Side-chain replacements in a minibinder against a putative Leptospiraceae kinase

The target was a putative kinase from Leptospiraceae, possibly a single domain of the protein, with the sequence: MVNPSKHADYGKVVRIQIPSNPRFISHTRNYFFHLCLEHGFSLFDSMDLKLVIGEAITNIIRHAYSGQTNKPIFIEIQFDKDRVEIKLRDYGLKVEPKDLRSFDLSDYREHGIGLFMIRELTDYYFLDQSFEIGNQMVLIKRK

The starting design was a 65-residue minibinder: RRSLKKIIEAIASKADYLEEIGGKNSEEVKEKLKEVVEIMKKPDLSIEELAAILDKLIIILDLIN

Co-folded model of the target and the binder:
Amino acid sequence: MVNPSKHADYGKVVRIQIPSNPRFISHTRNYFFHLCLEHGFSLFDSMDLKLVIGEAITNIIRHAYSGQTNKPIFIEIQFDKDRVEIKLRDYGLKVEPKDLRSFDLSDYREHGIGLFMIRELTDYYFLDQSFEIGNQMVLIKRK
Amino acid sequence: RRSLKKIIEAIASKADYLEEIGGKNSEEVKEKLKEVVEIMKKPDLSIEELAAILDKLIIILDLIN
């Protein structure tokens, strides 16, 4: 049962597409940060989420697209009463799940800090590789 | 605040690793991290100081990625 909210925007999906060019990361960070504040996330959580989405996009550019700058990244943002869900879809190389065994703090030194940050600053992380091509990263943060 | 401390510790550890393997930017990362730590020593951070910390962390992350 979905509770009626005083904000009619709950449940709606914001969809954006950016190229895999790093210059669009700051625009996406800023837009998402303000959306988080508008939907009732605390300043600290909104700051954390600003960092998270930047690292998520960076991971796609570096690992799925191998640094190519002309590939699509599709981002879906859905706010609910008590959480936000972000889906980042790419059509790049599937990222090998070498890190499935050790997603704890000790691995970030060799494997990059981005995944450590994403897992530390969110409540749910899942990389969906069931698509024929590419990946979808799913992130959830509760209020 | 707790999440920021963990992130700063992770960045510091990554910077040490980059220095160990001769990676570029390790010195610049460490210098900018010192700036963040100094700001965070203040007991009551203003919104402007928090925004400055965030901006510096974004720059640091771009350097180590």
């Amino acid at each position: 049962m979905v509770n009626p909210s005083k904000h009619a925007d709950y449940g709606k999906v914001v969809r954006i597409q950016i190229p895999s060019n790093p210059r669009f990361i700051s625009h996406t960070r800023n837009y998402f940060f303000h959306l988080c504040l508008e939907h009732g996330f605390s300043l600290f959580d909104s700051m954390d989420l600003k960092l998270v989405i930047g690292e998520a996009i960076t991971n796609i550019i570096r690992h799925a697209y191998s640094g190519q700058t002309n590939k699509p990244i599709f981002i879906e943002i859905q706010f609910d009463k008590d959480r936000v869900e972000i889906k980042l879809r790419d059509y790049g190389l599937k990222v090998e799940p070498k890190d499935l065994r050790s997603f704890d703090l000790s691995d970030y030194r060799e494997h990059g800090i981005g995944l450590f940050m994403i897992r530390e600053l969110t409540d749910y992380y899942f990389l969906d590789q069931s698509f024929e091509i590419g990946n979808q990263m799913v992130l959830i943060k509760r209020k | 605040r707790r999440s920021l401390k963990k992130i700063i510790e992770a960045i510091a550890s990554k910077a040490d690793y980059l220095e160990e393997i001769g990676g570029k930017n390790s010195e610049e990362v460490k210098e900018k991290l010192k700036e963040v730590v100094e700001i965070m020593k203040k007991p009551d951070l203003s919104i402007e100081e928090l925004a400055a910390i965030l901006d510096k962390l974004i720059i640091i992350l771009d350097l180590i990625n």

The site was largely helical. Target residues F44, M47, L51, I113, F116 and M117 formed a nonpolar surface, accompanied by the charged R29, K50, E55, R62, R109 and E120. The binder's first helix lay against the target stretch from Y108 to E120, and its third mainly against that from F44 to E55. All structures and binding outcomes described here were computed rather than measured. Each variant was made from, and compared with, the best design so far.

1. R1H replaced an arginine in the binder's N-terminal loop that only grazed target F44. In the prediction, it appeared beneficial to binding and was carried forward. The histidine packed against F44, suggesting that a compact ring suited this aromatic neighbor better than a long, flexible cation.

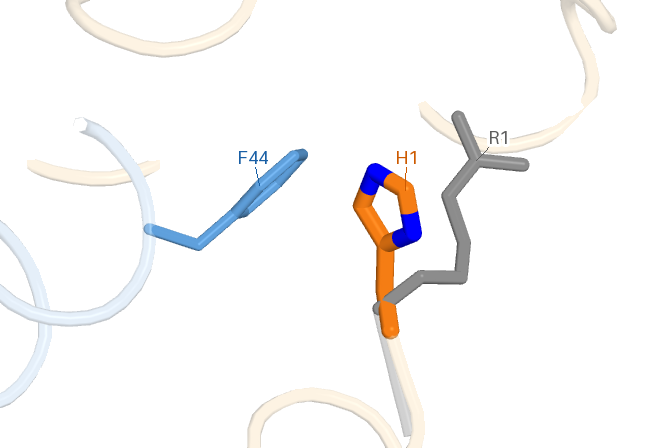
R1H beside target F44, with the old side chain in gray, the new one in orange and the target in blue. Throughout, dashed lines are the polar contacts of just the one model drawn; the description keeps to bonds found in a majority of the models.

2. D55Y/I58Q changed the third helix, where D55 had no steady partner and I58 rested against target R29. With this pair, predicted affinity fell sharply, and the variant was discarded. No reliable bound arrangement emerged. Lost nonpolar packing or the bulk of tyrosine could have been responsible, but the two were not separated.

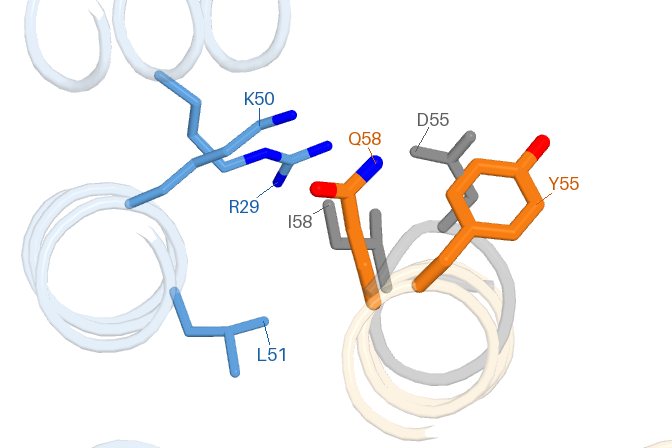
D55Y/I58Q with target R29, K50 and L51.

3. N65T altered the binder's last residue, which hydrogen-bonded to target E55 and lay against target T58. As modeled, it appeared to impair binding and was not kept. Threonine only brushed target T58 and R62, and the hydrogen bond disappeared, probably because the shorter side chain could not reach E55.

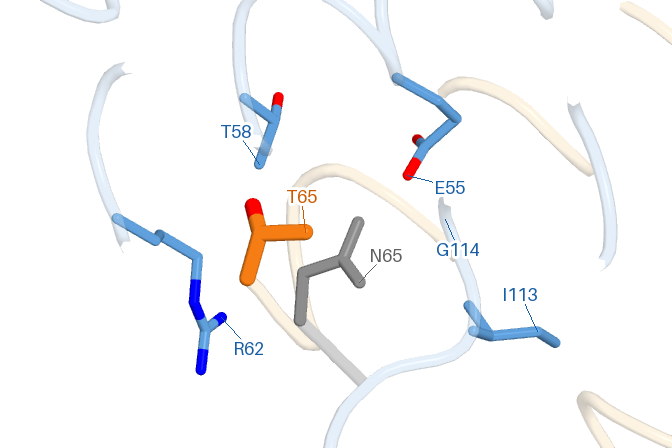
N65T near target E55, T58 and R62.

4. I58D put an acid in place of the third-helix isoleucine that contacted target R29. It appeared detrimental to predicted binding and was dropped. The aspartate stayed against R29 and formed salt bridges with both it and target K50, while binder K14 lost its packing against target R109. The ion pairs may not have repaid the cost of desolvating a carboxylate and giving up nonpolar surface.

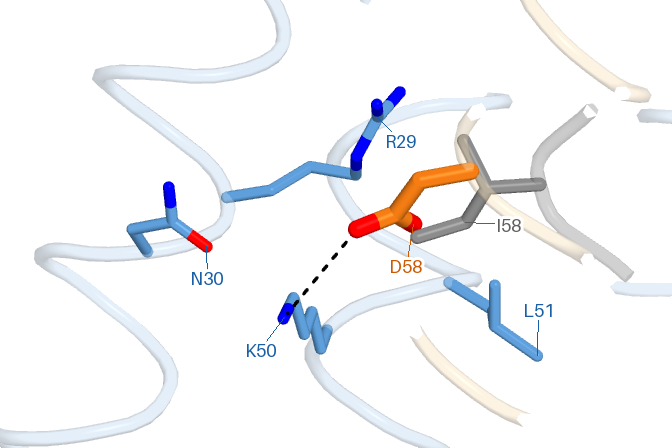
I58D among target R29, N30, K50 and L51.

5. L61I/N65R changed a third-helix leucine that touched target E55 and M117, together with the terminal asparagine that met target E55 and T58. With both in place, affinity was predicted to increase, and both were retained. Binder I61 kept only the M117 contact. Binder R65 formed a salt bridge with E55 and packed against target T58 and R62, despite the nearby positive charges of target R29 and R62. Binder S13 also gained a hydrogen bond to target R109. The new ion pair was a plausible contributor, although neither replacement was made alone.

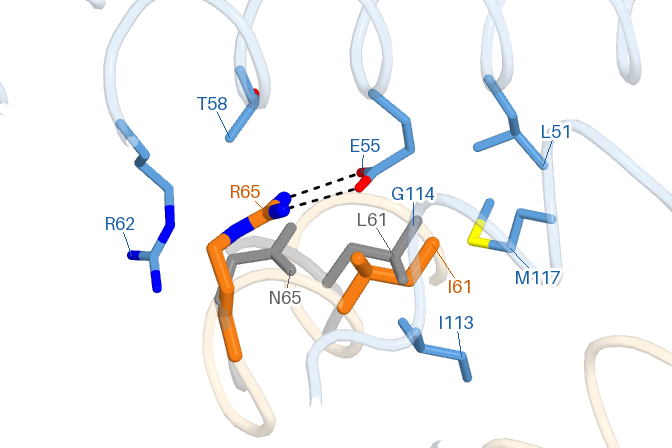
L61I/N65R with target E55, T58, R62 and M117.

6. L54S/I61L shortened a third-helix leucine lying across target M47, K50 and L51, and reverted the isoleucine touching target M117. When modeled, the pair appeared to leave binding essentially unaffected and was not adopted. Serine scarcely reached the old partners, but binder L61 met target E55, I113 and M117, while binder I7 and L57 gained contacts with target E120 and L51, respectively. Gains and losses may have canceled.

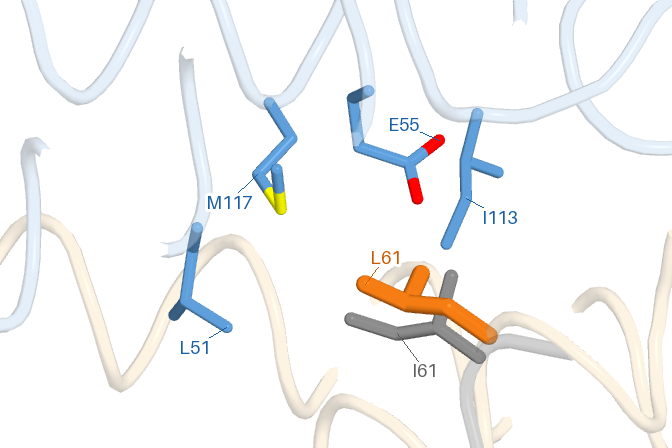
I61L, one of the paired replacements, with target L51, E55, I113 and M117.

7. K6R replaced a first-helix lysine that formed a salt bridge with target E120. It appeared inconsequential for predicted binding, so lysine stayed. Arginine made the same bridge, suggesting that charge mattered more here than the shape of the group bearing it.

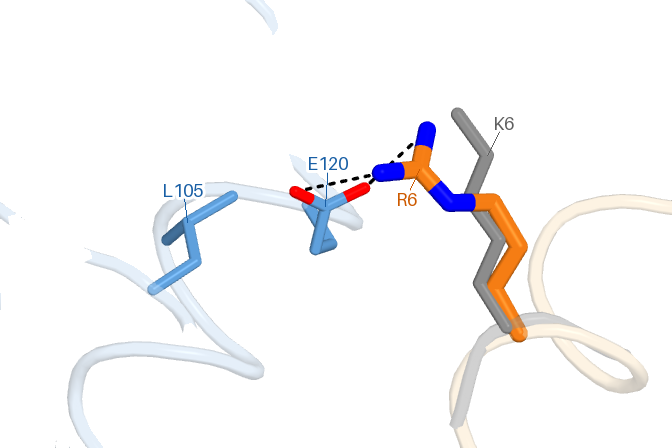
K6R beside target L105 and E120.

8. K5P introduced proline at a first-helix position with no persistent target contact. After this replacement, affinity was expected to stay about level, and the variant was set aside. Proline likewise found no partner, and binder S13 lost a hydrogen bond to target R109. Proximity to the start of the helix, where proline is least disruptive, may have explained the tolerance.

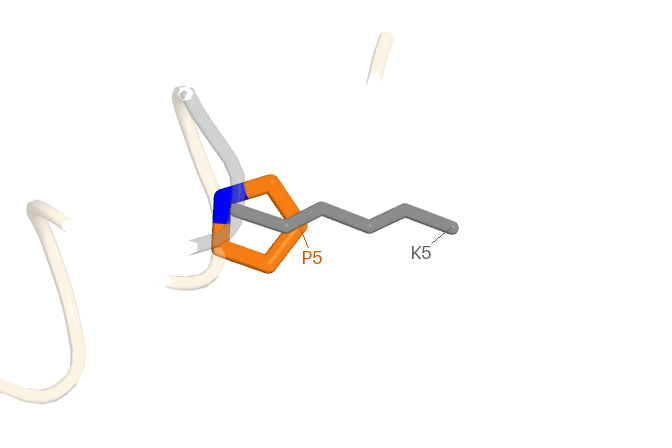
K5P, with no target residue close enough to be drawn.

9. R65K exchanged the terminal arginine, which paired with target E55 and lay against target T58 and R62. The modeled replacement appeared to weaken binding, and arginine was kept. Lysine preserved the salt bridge and the T58 contact but no longer touched R62. Charge alone thus seemed insufficient, and the flat guanidinium group probably supplied useful packing even beside another arginine.

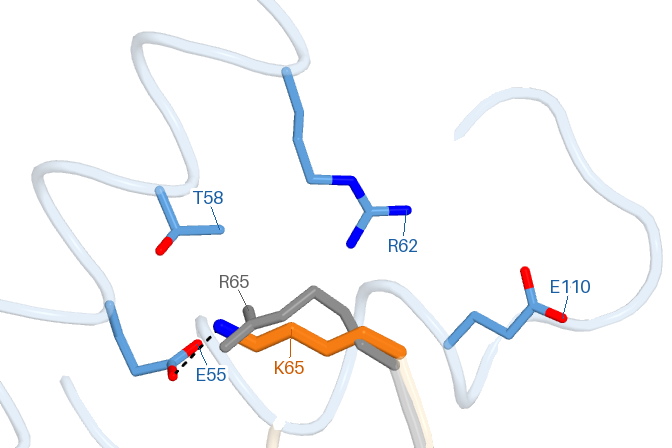
R65K with target E55, T58, R62 and E110.

10. I7L/K14D altered the first helix, where I7 contacted target F116, M117 and L121, and K14 hydrogen-bonded to the target backbone at Y108, R109 and H111. The pair appeared severely detrimental to predicted binding and was rejected. The binder could not be placed with confidence. Aspartate cannot donate hydrogen bonds to backbone carbonyls as lysine does, which offered one explanation, but a contribution from I7L could not be excluded.

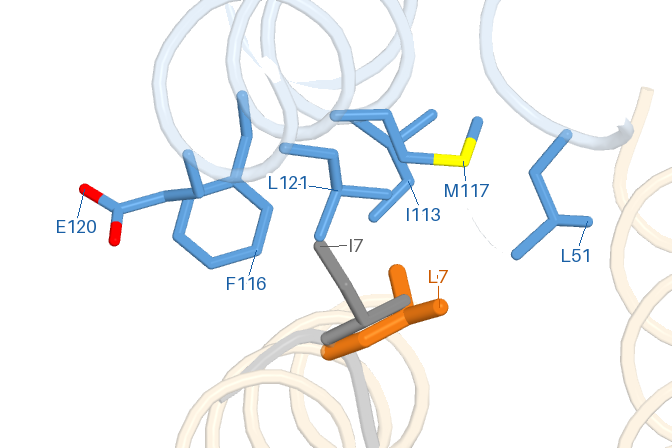
I7L, one of the paired replacements, near target F116, M117 and L121.

11. I11W enlarged a first-helix residue that lightly touched target I113. With tryptophan there, affinity was predicted to drop steeply, and isoleucine remained. No dependable complex was obtained, so contacts could not explain the result. The indole may simply have been too large for the available space.

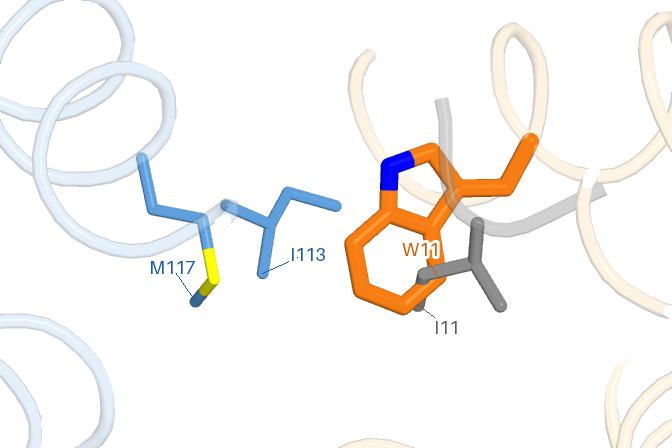
I11W laid onto the earlier design's pose, beside target I113 and M117.

12. I7V trimmed the first-helix isoleucine resting on target F116, M117 and L121. As modeled, it appeared to leave binding about the same and was not carried forward. Valine held M117 and L121 but lost F116, suggesting that this particular contact was dispensable.

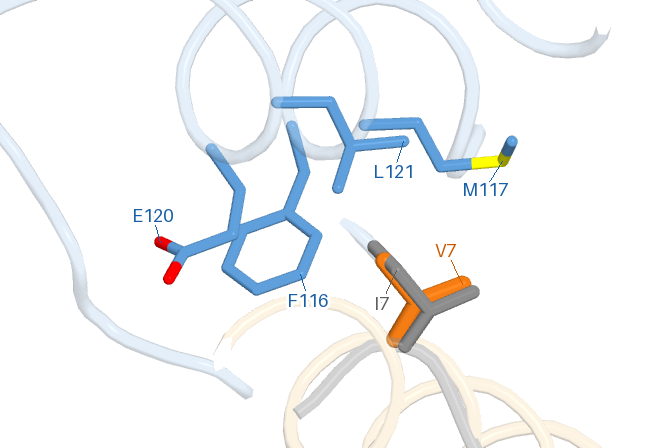
I7V with target F116, M117, E120 and L121.

13. I61H placed a polar ring at the third-helix position touching target M117. It appeared highly detrimental to computed binding and was discarded. Histidine hydrogen-bonded to target E55 and met target I113 instead of M117. Among other shifts, binder I7 traded target F116 and L121 for L51, binder A10 left target Y108, and binder D55 paired with target K50. The new polar bonds apparently did not offset the disturbed nonpolar packing.

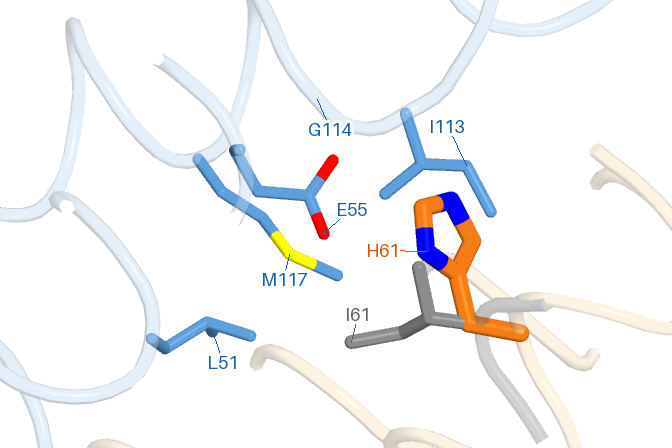
I61H among target L51, E55, I113 and M117.

14. A51V enlarged a third-helix alanine that had no stable contact with the target. With this replacement, predicted affinity rose greatly, and the variant became the best design so far. Valine reached target F33, binder I7 gained target L51, and binder D55 formed a salt bridge with target K50. Binder I7 lost target F116, binder L50 lost target L43, and binder S13 gave up a hydrogen bond to target R109. The two added methyl groups probably filled unused space against the F33 ring.

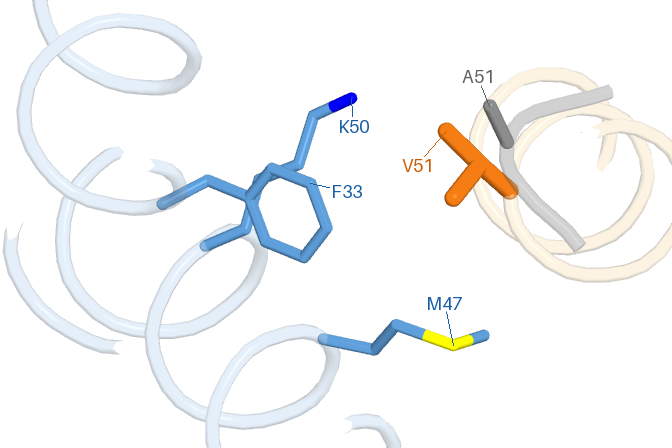
A51V with target F33, M47 and K50.

15. L50V shortened the neighboring binder leucine, which lay against target F44 and M47. In the model, it appeared to impair binding severely and was not retained. Valine kept M47 but touched target L43 instead of F44. Contacts shifted elsewhere too, with binder L4 taking up F44 and binder I7 moving from target L51 to F116. Leucine's reach was probably needed to seat the third helix.

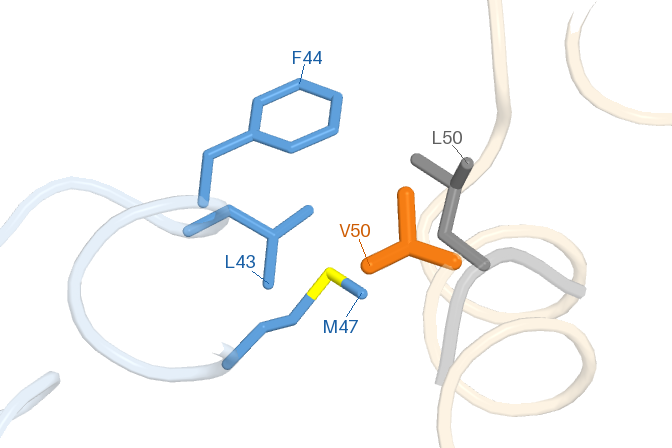
L50V beside target L43, F44 and M47.

16. K14I replaced the first-helix lysine that packed against target R109 and hydrogen-bonded to its backbone. It appeared strongly detrimental to predicted binding, and lysine was kept. Isoleucine found nonpolar contacts with target F103, Y108 and I113, but the backbone bond was gone. Although binder I7 and A10 gained contacts, binder S3, L4 and I7 lost target D48, M47 and L51, respectively. Lysine's amino group probably helped position the helix, a reading also consistent with I7L/K14D.

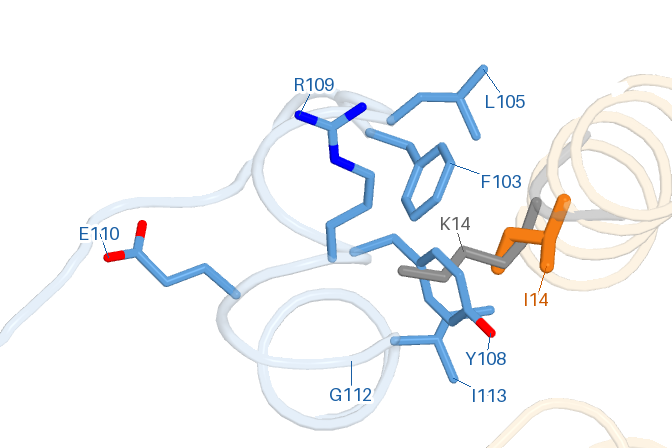
K14I near target F103, Y108, R109 and I113.

The best design overall was variant 14, which carried R1H/A51V/L61I/N65R. It was predicted to bind far better than the starting design, and its interface was modeled with confidence.

Its sequence was: HRSLKKIIEAIASKADYLEEIGGKNSEEVKEKLKEVVEIMKKPDLSIEELVAILDKLIIIIDLIR

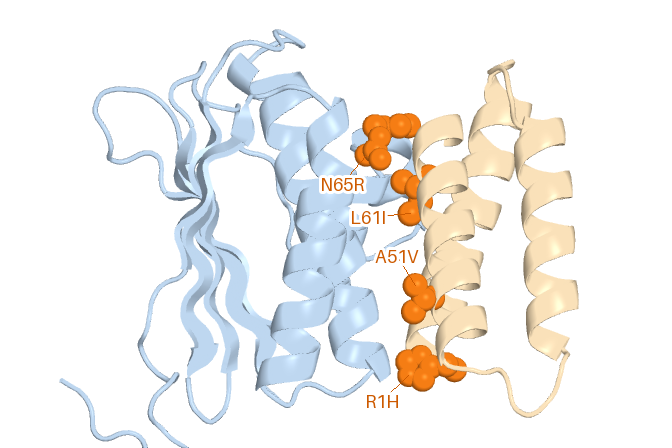
The final complex, with the target in pale blue, the binder in pale orange and the side chains that differ from the start as orange spheres.

The predictions favored closely fitted aliphatic side chains along the binder's third helix: leucine at 50 against target F44 and M47, valine at 51 against target F33, isoleucine at 58 against target R29 and L51, and isoleucine or perhaps leucine at 61. Binder position 7 accepted isoleucine or valine against target M117 and L121, and histidine was preferred to arginine at position 1, beside target F44. The favored polar anchors were lysine at 14 for the target R109 backbone, lysine or arginine at 6 for target E120, and arginine at 65 for target E55.

The predictions disfavored tryptophan at binder position 11, valine at 50, aspartate at 58, histidine at 61, threonine or lysine at 65, and loss of the lysine at 14. On this surface, a new salt bridge or hydrogen bond did not appear to compensate for giving up a well-fitted nonpolar side chain.